Mutating a minibinder against secretion activator protein

Target, secretion activator protein: MDIKSQLIAGVRDREMGFSDHPADRGGPRKDGITEAVARQYGYQGDMRDLPDSLIDHIYADRYWRSLNLDEFSPLSEDLTVVLFDYGVNSGPGRAARDLQRALNVLNRRGADYPDIAADGAIGPKSMAAVSAFAAKHGDEGVEILADIVNGMRLAFLVELSERDESQEAFTFGWLRRVIHLLWA

Starting binder: RRLTYLERLVAADLRERIRELGFRARLDVATGRLSPSPQGSDIEEFLASLSPRRREILEEIQA

Here is the predicted structure of the unmutated complex.
């Protein structure tokens, strides 16, 4: 099974099933897909019946294609996994922007590669920056970069919980999961 | 050796699954009846279903 399929299967397994929790502002969900998102993709049926093929398509479109991971993934499997997982968890634009921010602060004031726009869009300039970073710092450096981006997610989740007390019911579980990804 | 991030996602899922199995056991105790935790069979069945690779990952995170 390729990495794309493996990541989507993993998300669906973690989010498995139909839910309509009253505290969930997104309303009914199937395998983590909200009704609003399903309707955005043209589905007009009952959320309990959301087809597997559409769920897979939605995850691929929103969290793999939007991050340009077909072109990006040959640069680093670890960064691809972190971008996808962070993107599903907290938004693909935020994951991409944090990678771009990390690349910018690590370029030695432009000596190693130019600053890039931290705009949340993974394009040729972002990929060139990753390639240059990898050429300078090797595989170990890229693993460290993946950990940095994941750590930025940790900081964001703390900030989110500070701003929105309704999220505190979930905070420890989120933070524990991110910490386990850093430790393992 | 360090796990790749793909392996780390597997490890996180395994940790969560094991904790869920333990949580069910504690809920039974909380209702005021000592019942066997979800039987060794639930945990044993989960562990027996693991591929050799997933079993290796589980052993690394428990060491």
């Amino acid at each position: 099974m390729d990495i794309k399929s493996q990541l989507i299967a993993g998300v669906r397994d973690r989010e498995m099933g139909f839910s309509d929790h009253p505290a969930d502002r997104g309303g009914p969900r199937k395998d983590g897909i909200t009704e609003a998102v399903a309707r955005q993709y043209g589905y007009q049926g009952d959320m309990r019946d959301l087809p597997d093929s559409l769920i897979d398509h939605i995850y691929a479109d929103r969290y793999w294609r939007s991050l340009n991971l077909d072109e990006f993934s040959p640069l680093s499997e670890d960064l691809t996994v972190v971008l996808f997982d962070y993107g599903v968890n907290s938004g693909p634009g935020r994951a991409a922007r944090d990678l771009q921010r990390a690349l910018n602060v690590l370029n030695r004031r432009g000596a190693d590669y130019p600053d890039i726009a931290a705009d949340g869009a993974i394009g040729p300039k972002s990929m060139a920056a990753v390639s240059a970073f990898a050429a300078k710092h090797g595989d170990e450096g890229v693993e460290i970069l993946a950990d940095i981006v994941n750590g930025m997610r940790l900081a964001f989740l703390v900030e989110l919980s500070e701003r929105d007390e309704s999220q505190e019911a979930f905070t420890f579980g989120w933070l524990r999961r991110v910490i386990h990804l850093l430790w393992a | 050796r360090r796990l790749t991030y793909l392996e780390r996602l597997v490890a996180a899922d395994l940790r969560e699954r094991i904790r869920e199995l333990g949580f069910r056991a504690r809920l039974d105790v909380a209702t005021g009846r000592l019942s066997p935790s979800p039987q060794g069979s639930d945990i044993e069945e989960f562990l027996a279903s693991l591929s050799p690779r997933r079993r290796e990952i589980l052993e690394e995170i428990q060491a």

All structures and binding outcomes described here were predicted by computation, and none was measured.

1. R8I and D13R made a binder predicted to be far poorer than the starting design, which remained the template, the best design so far. In the binder's first helix, Arg8 had formed a salt bridge with target Asp147, and Asp13 another with target Arg14. The candidate could not be placed reliably. Losing either pairing, or setting arginine against arginine, could have been responsible.

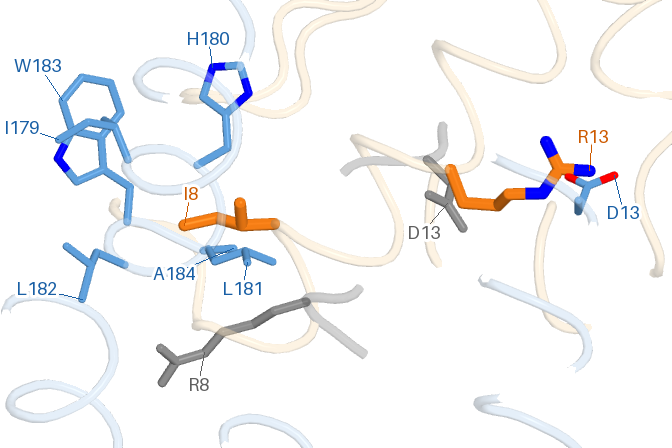
R8I and D13R overlaid on the template's pose near target Leu181 and Trp183, with old side chains gray, new ones orange and target residues blue. The close-ups each come from a single predicted structure, whose polar contacts are dashed; the text goes by what most predictions agree on, which may be fewer bonds.

2. With R8W and R19W in place, the binder was predicted to underperform the template. Binder Arg8 had hydrogen-bonded to the backbone of target Leu181, while binder Arg19 had rested against the like-charged target Arg176. No dependable pose emerged. Any relief from repulsion was perhaps outweighed by lost polar contacts or the bulk of two tryptophans.

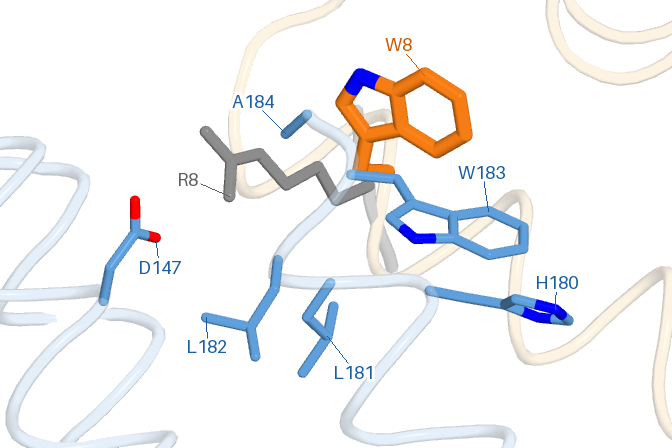
R8W with target Asp147 and His180 through Ala184.

3. The L3F and D13Q variant was predicted to bind about as strongly as the template, and was not kept. Binder Phe3 only grazed target Ala184, where leucine had packed. Binder Gln13 lay against target Gly10 and Arg14 without a salt bridge, but binder Glu16 switched its own bridge from target Arg176 to Arg14, which may have compensated.

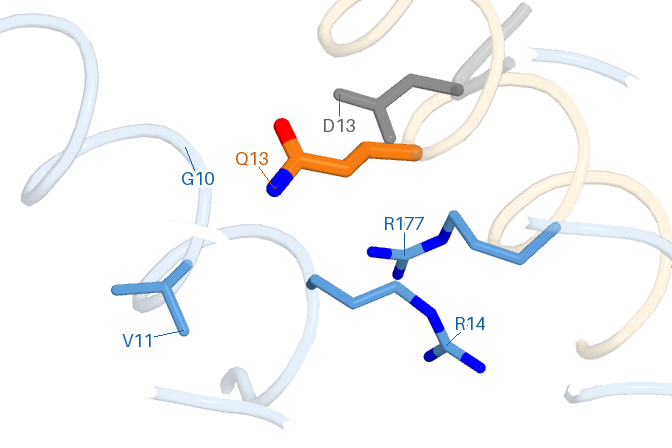
D13Q with target Gly10, Val11, Arg14 and Arg177.

4. Against the template, R8Q lost on predicted binding. Binder Arg8 had combined its polar bonds with packing against target Leu181 and Ala184, whereas glutamine left the binding mode uncertain. This single mutation suggested that the site valued arginine's reach, its charge or both.

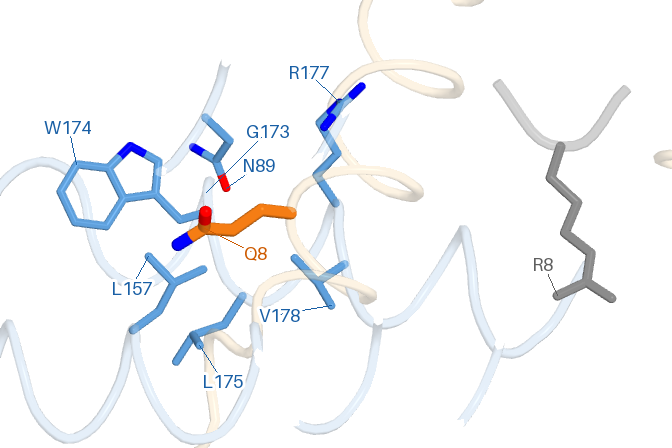
R8Q overlaid on the template's pose, with target Trp174, Arg177 and Val178.

5. The L3E variant looked like a worse binder than the template in the model. Leu3, in the binder's opening loop, had leaned on target Ala184, and glutamate's contacts could not be assigned. A carboxylate, which is costly to shield from water, plausibly suited that small nonpolar surface poorly.

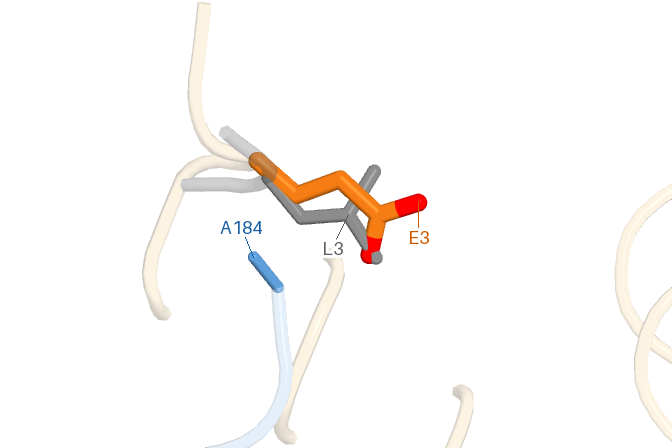
L3E with target Ala184.

6. Y5K and R8I were predicted to render the binder far less potent at binding the target. Binder Tyr5, early in the first helix, had covered a patch including target Val81, Val82 and Ala146 and, like binder Arg8, had bonded to target Asp147. The candidate found no convincing pose. Since replacing Arg8 alone had already hurt, the loss did not show that tyrosine was needed.

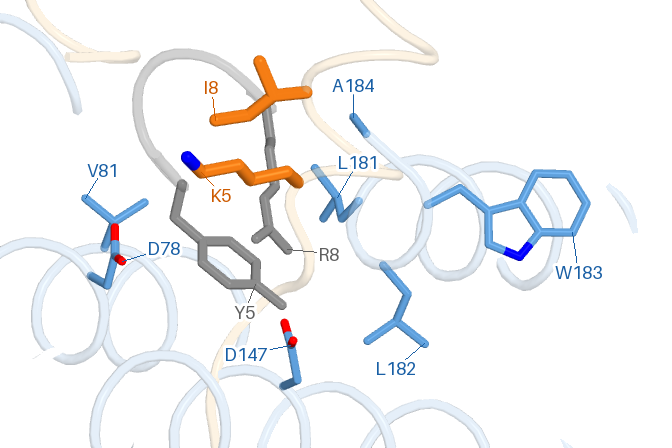
Y5K and R8I overlaid on the template's pose, with target Asp78, Val81, Asp147 and Leu181.

7. Y5V and L9E gave a binder expected to be far poorer than the template. Leu9, in the binder's first helix, had packed against target Val81, Asp85 and Leu181. Glutamate there would bring a negative charge beside an aspartate and two hydrophobic side chains. That mismatch was a plausible cause, although the pose was unresolved and the share of Y5V unknown.

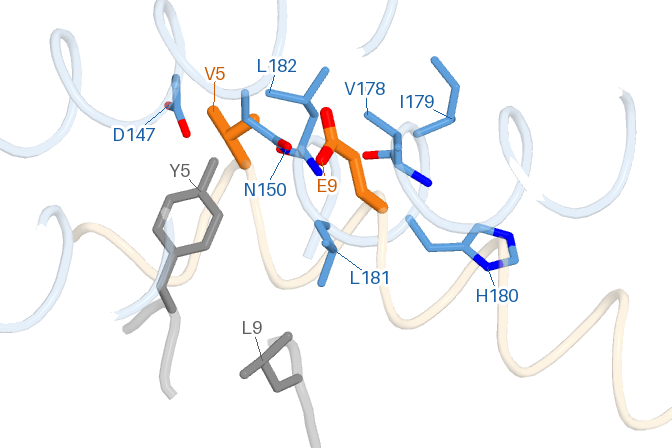
Y5V and L9E overlaid on the template's pose, with target Asp147, Asn150 and Leu181.

8. With A12V and R15G in place, the binder was predicted to outbind the template, and took its place. In the binder's first helix, Ala12 had scarcely reached target Leu181, whereas Val12 packed against target Arg177, His180 and Leu181. Binder Gly15 gave up arginine's contact with target His180, and binder Asp13 gained a salt bridge to target Arg177. Fuller packing by valine seemed the likeliest benefit, but neither mutation was tested alone.

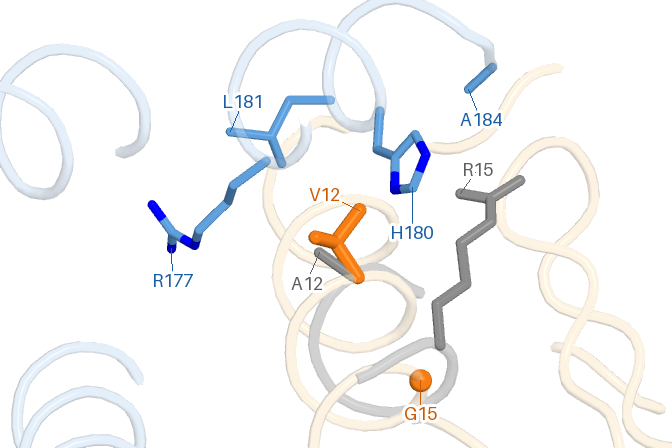
A12V and R15G with target Arg177, His180, Leu181 and Ala184.

9. The Y5G and L27I variant was computed to bind more strongly and became the template. The tyrosine's packing vanished, as did the salt bridges from binder Arg2 and Arg8 to target Asp147. However, binder Gly5 made backbone hydrogen bonds to both target Glu77 and Asp78, and binder Thr4 and Leu6 also bonded to Glu77. Removing the ring may have let the start of the helix, with its free amide groups, settle against these acidic residues. Binder position 27, in a strand, made no lasting contact before or after, though an indirect contribution remained possible.

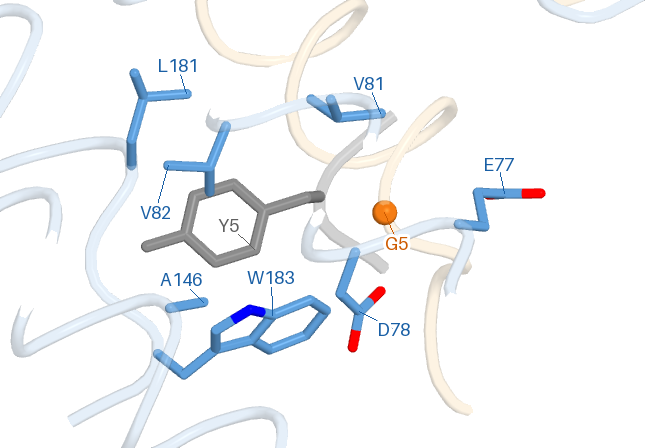
Y5G with target Glu77, Asp78, Val81, Val82 and Ala146.

10. Against the template, L6G and E16I lost heavily on predicted binding. In the binder's first helix, Leu6 had touched target Ile3, Gln6 and Leu7, and Glu16 had paired with target Arg177. No reliable complex was obtained. Glycine removed a packing side chain and may have loosened the helix, while isoleucine removed a complementary charge.

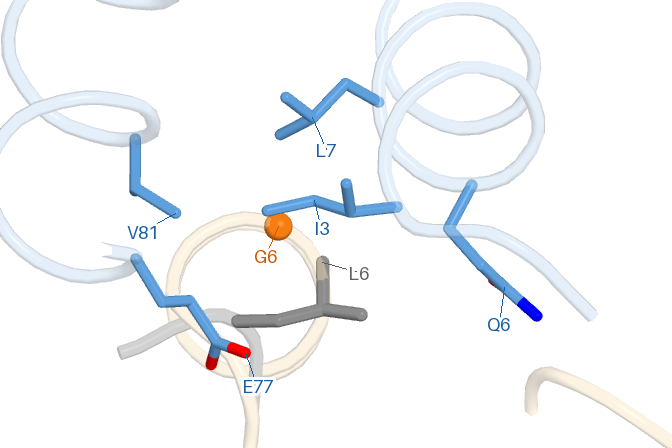
L6G overlaid on the template's pose, with target Ile3, Gln6, Leu7 and Glu77.

11. The E60R variant looked neither better nor worse than the template in the prediction, and was set aside. Position 60, in the binder's third helix, held no steady contact with the target as either residue, which probably explained why a charge reversal was tolerated.

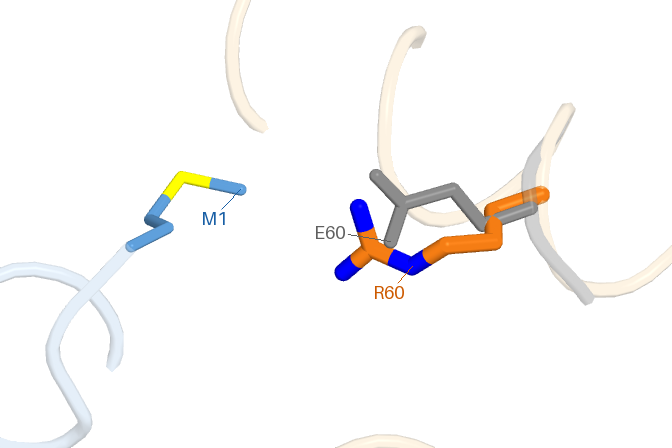
E60R with target Met1.

12. R53N was predicted to make the binder more potent at binding the target, and was carried into the template. Arg53, in the binder's third helix, had only brushed target Met1, Ser5, Gln6 and Ala9. Asparagine packed against Met1, while binder Leu6 lost touch with target Ile3. A compact, neutral side chain may have fitted better here, though these modest changes did not fully explain the gain.

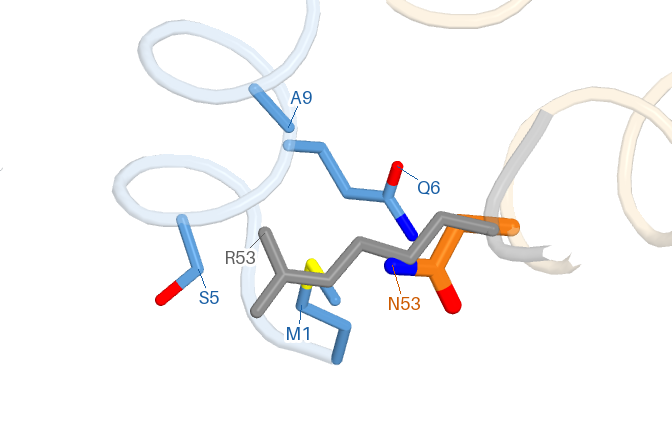
R53N with target Met1, Ser5, Gln6 and Ala9.

13. L3V and E16R yielded a binder modelled as poorer than the template. Binder Val3 packed against target Trp183, which leucine had hardly reached. Binder Arg16 still lay against target Arg177, but a salt bridge had become a meeting of like charges. That repulsion probably outweighed the added packing, although the mutations were not separated.

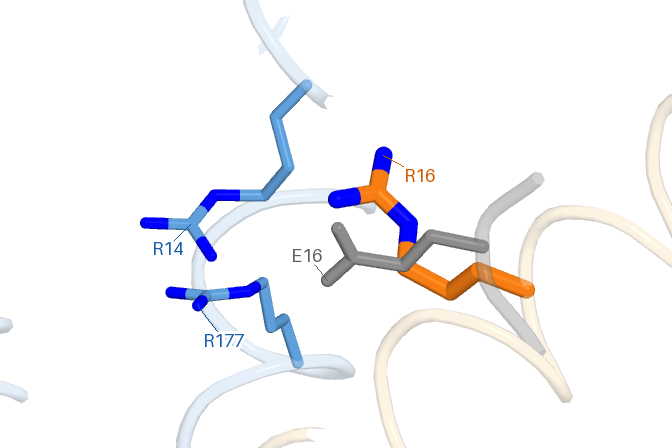
E16R with target Arg14 and Arg177.

14. With V12A and G15R restoring two starting residues, the binder was predicted to fall far short of the template. Binder Val12 had sat against target His180 and Leu181, while binder Gly15 had no stable partner. The candidate lacked a trustworthy pose. The result supported the paired mutations of candidate 8, without distinguishing the loss of valine from the return of arginine.

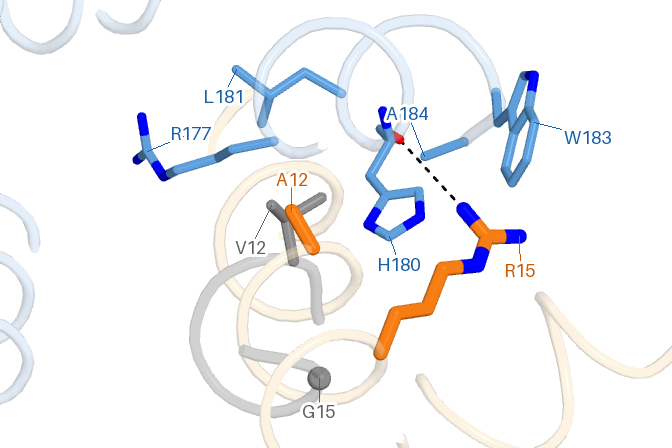
V12A and G15R with target Arg177, His180 and Leu181.

15. The R2I and V29L variant was expected to bind far less strongly than the template. Both positions lay in binder loops, where Arg2 had paired with target Glu143 and rested on target Trp183, and Val29 had touched target His180. The new contacts were uncertain. Isoleucine could not keep the salt bridge, and leucine may have crowded the histidine.

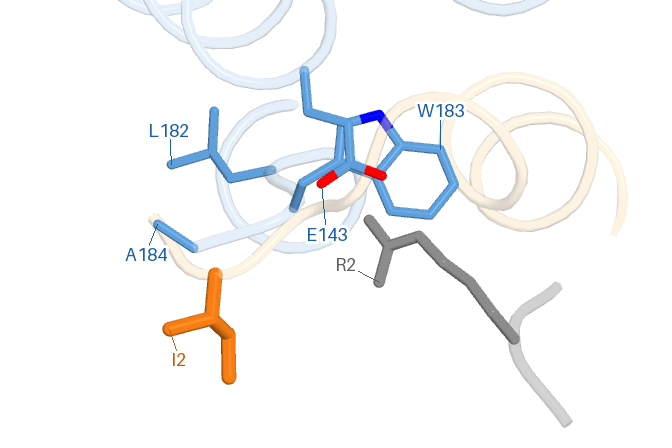
R2I overlaid on the template's pose, with target Glu143 and Trp183.

16. Against the template, G5E and E16D lost by a wide margin on computed binding. Binder Gly5 had bonded through its backbone to target Glu77 and Asp78, which would be expected to repel a glutamate. At binder position 16, aspartate kept the charge but may have been too short to reach target Arg177. No clear pose was available to check either explanation.

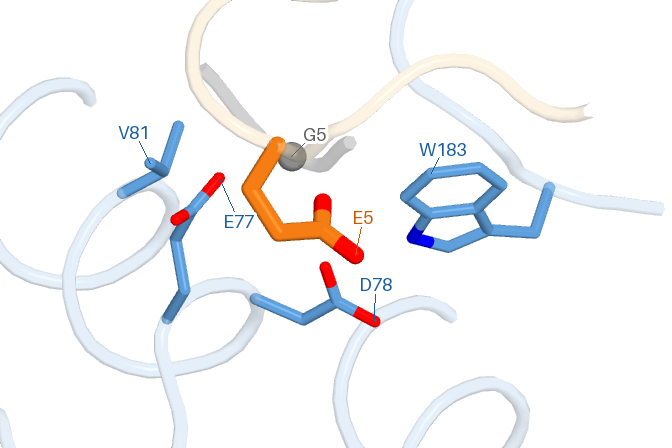
G5E overlaid on the template's pose, with target Glu77, Asp78, Val81 and Trp183.

17. The L9S and V29A variant looked like a far worse binder than the template in the model. Binder Leu9 had pressed against target Val81 and Asp85, and binder Val29 against target His180. The candidate had no well-defined placement. Both mutations shrank nonpolar side chains, so lost packing was a reasonable explanation.

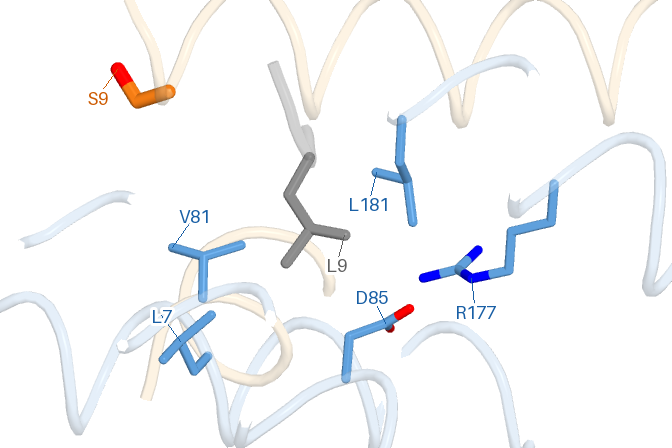
L9S overlaid on the template's pose, with target Val81, Asp85 and Leu181.

The best design overall was candidate 12, which carried Y5G, A12V, R15G, L27I and R53N. It was predicted to bind far better than the starting design, and its interface was modelled with confidence.

Final binder: RRLTGLERLVAVDLGERIRELGFRARIDVATGRLSPSPQGSDIEEFLASLSPNRREILEEIQA

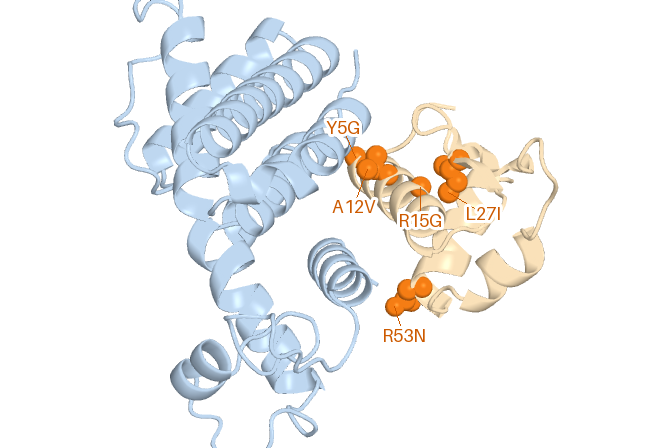
The final complex, with the target pale blue, the binder pale orange and side chains that differ from the start as orange spheres.

The predictions favored an interface carried by the binder's first helix and the loop before it. Glycine suited binder position 5, where the start of the helix hydrogen-bonded to target Glu77 and Asp78. Nonpolar binder side chains supplied packing: Leu6 against target Gln6, Leu9 against target Val81 and Asp85, Val12 against target His180 and Leu181, and Val29 against that same histidine. Glycine at binder position 15 was favored together with Val12, and asparagine was preferred to arginine at position 53, beside target Met1.

Around this packing, the predictions favored complementary charges. Binder Arg2 paired with target Glu143, and binder Asp13 and Glu16 met the basic patch of target Arg14 and Arg177, although glutamine was tolerated at position 13 in one candidate. Arginine was preferred at binder position 8, where it finally bonded to the backbone of target His180 and Leu182 and lay against target Trp183. The changes to avoid in the binder, mostly inferred from paired mutations, were replacing Arg2 or Arg8, placing glutamate at positions 3, 5 or 9, placing arginine at 13 or 16, and shrinking the nonpolar side chains at 6, 9, 12 or 29.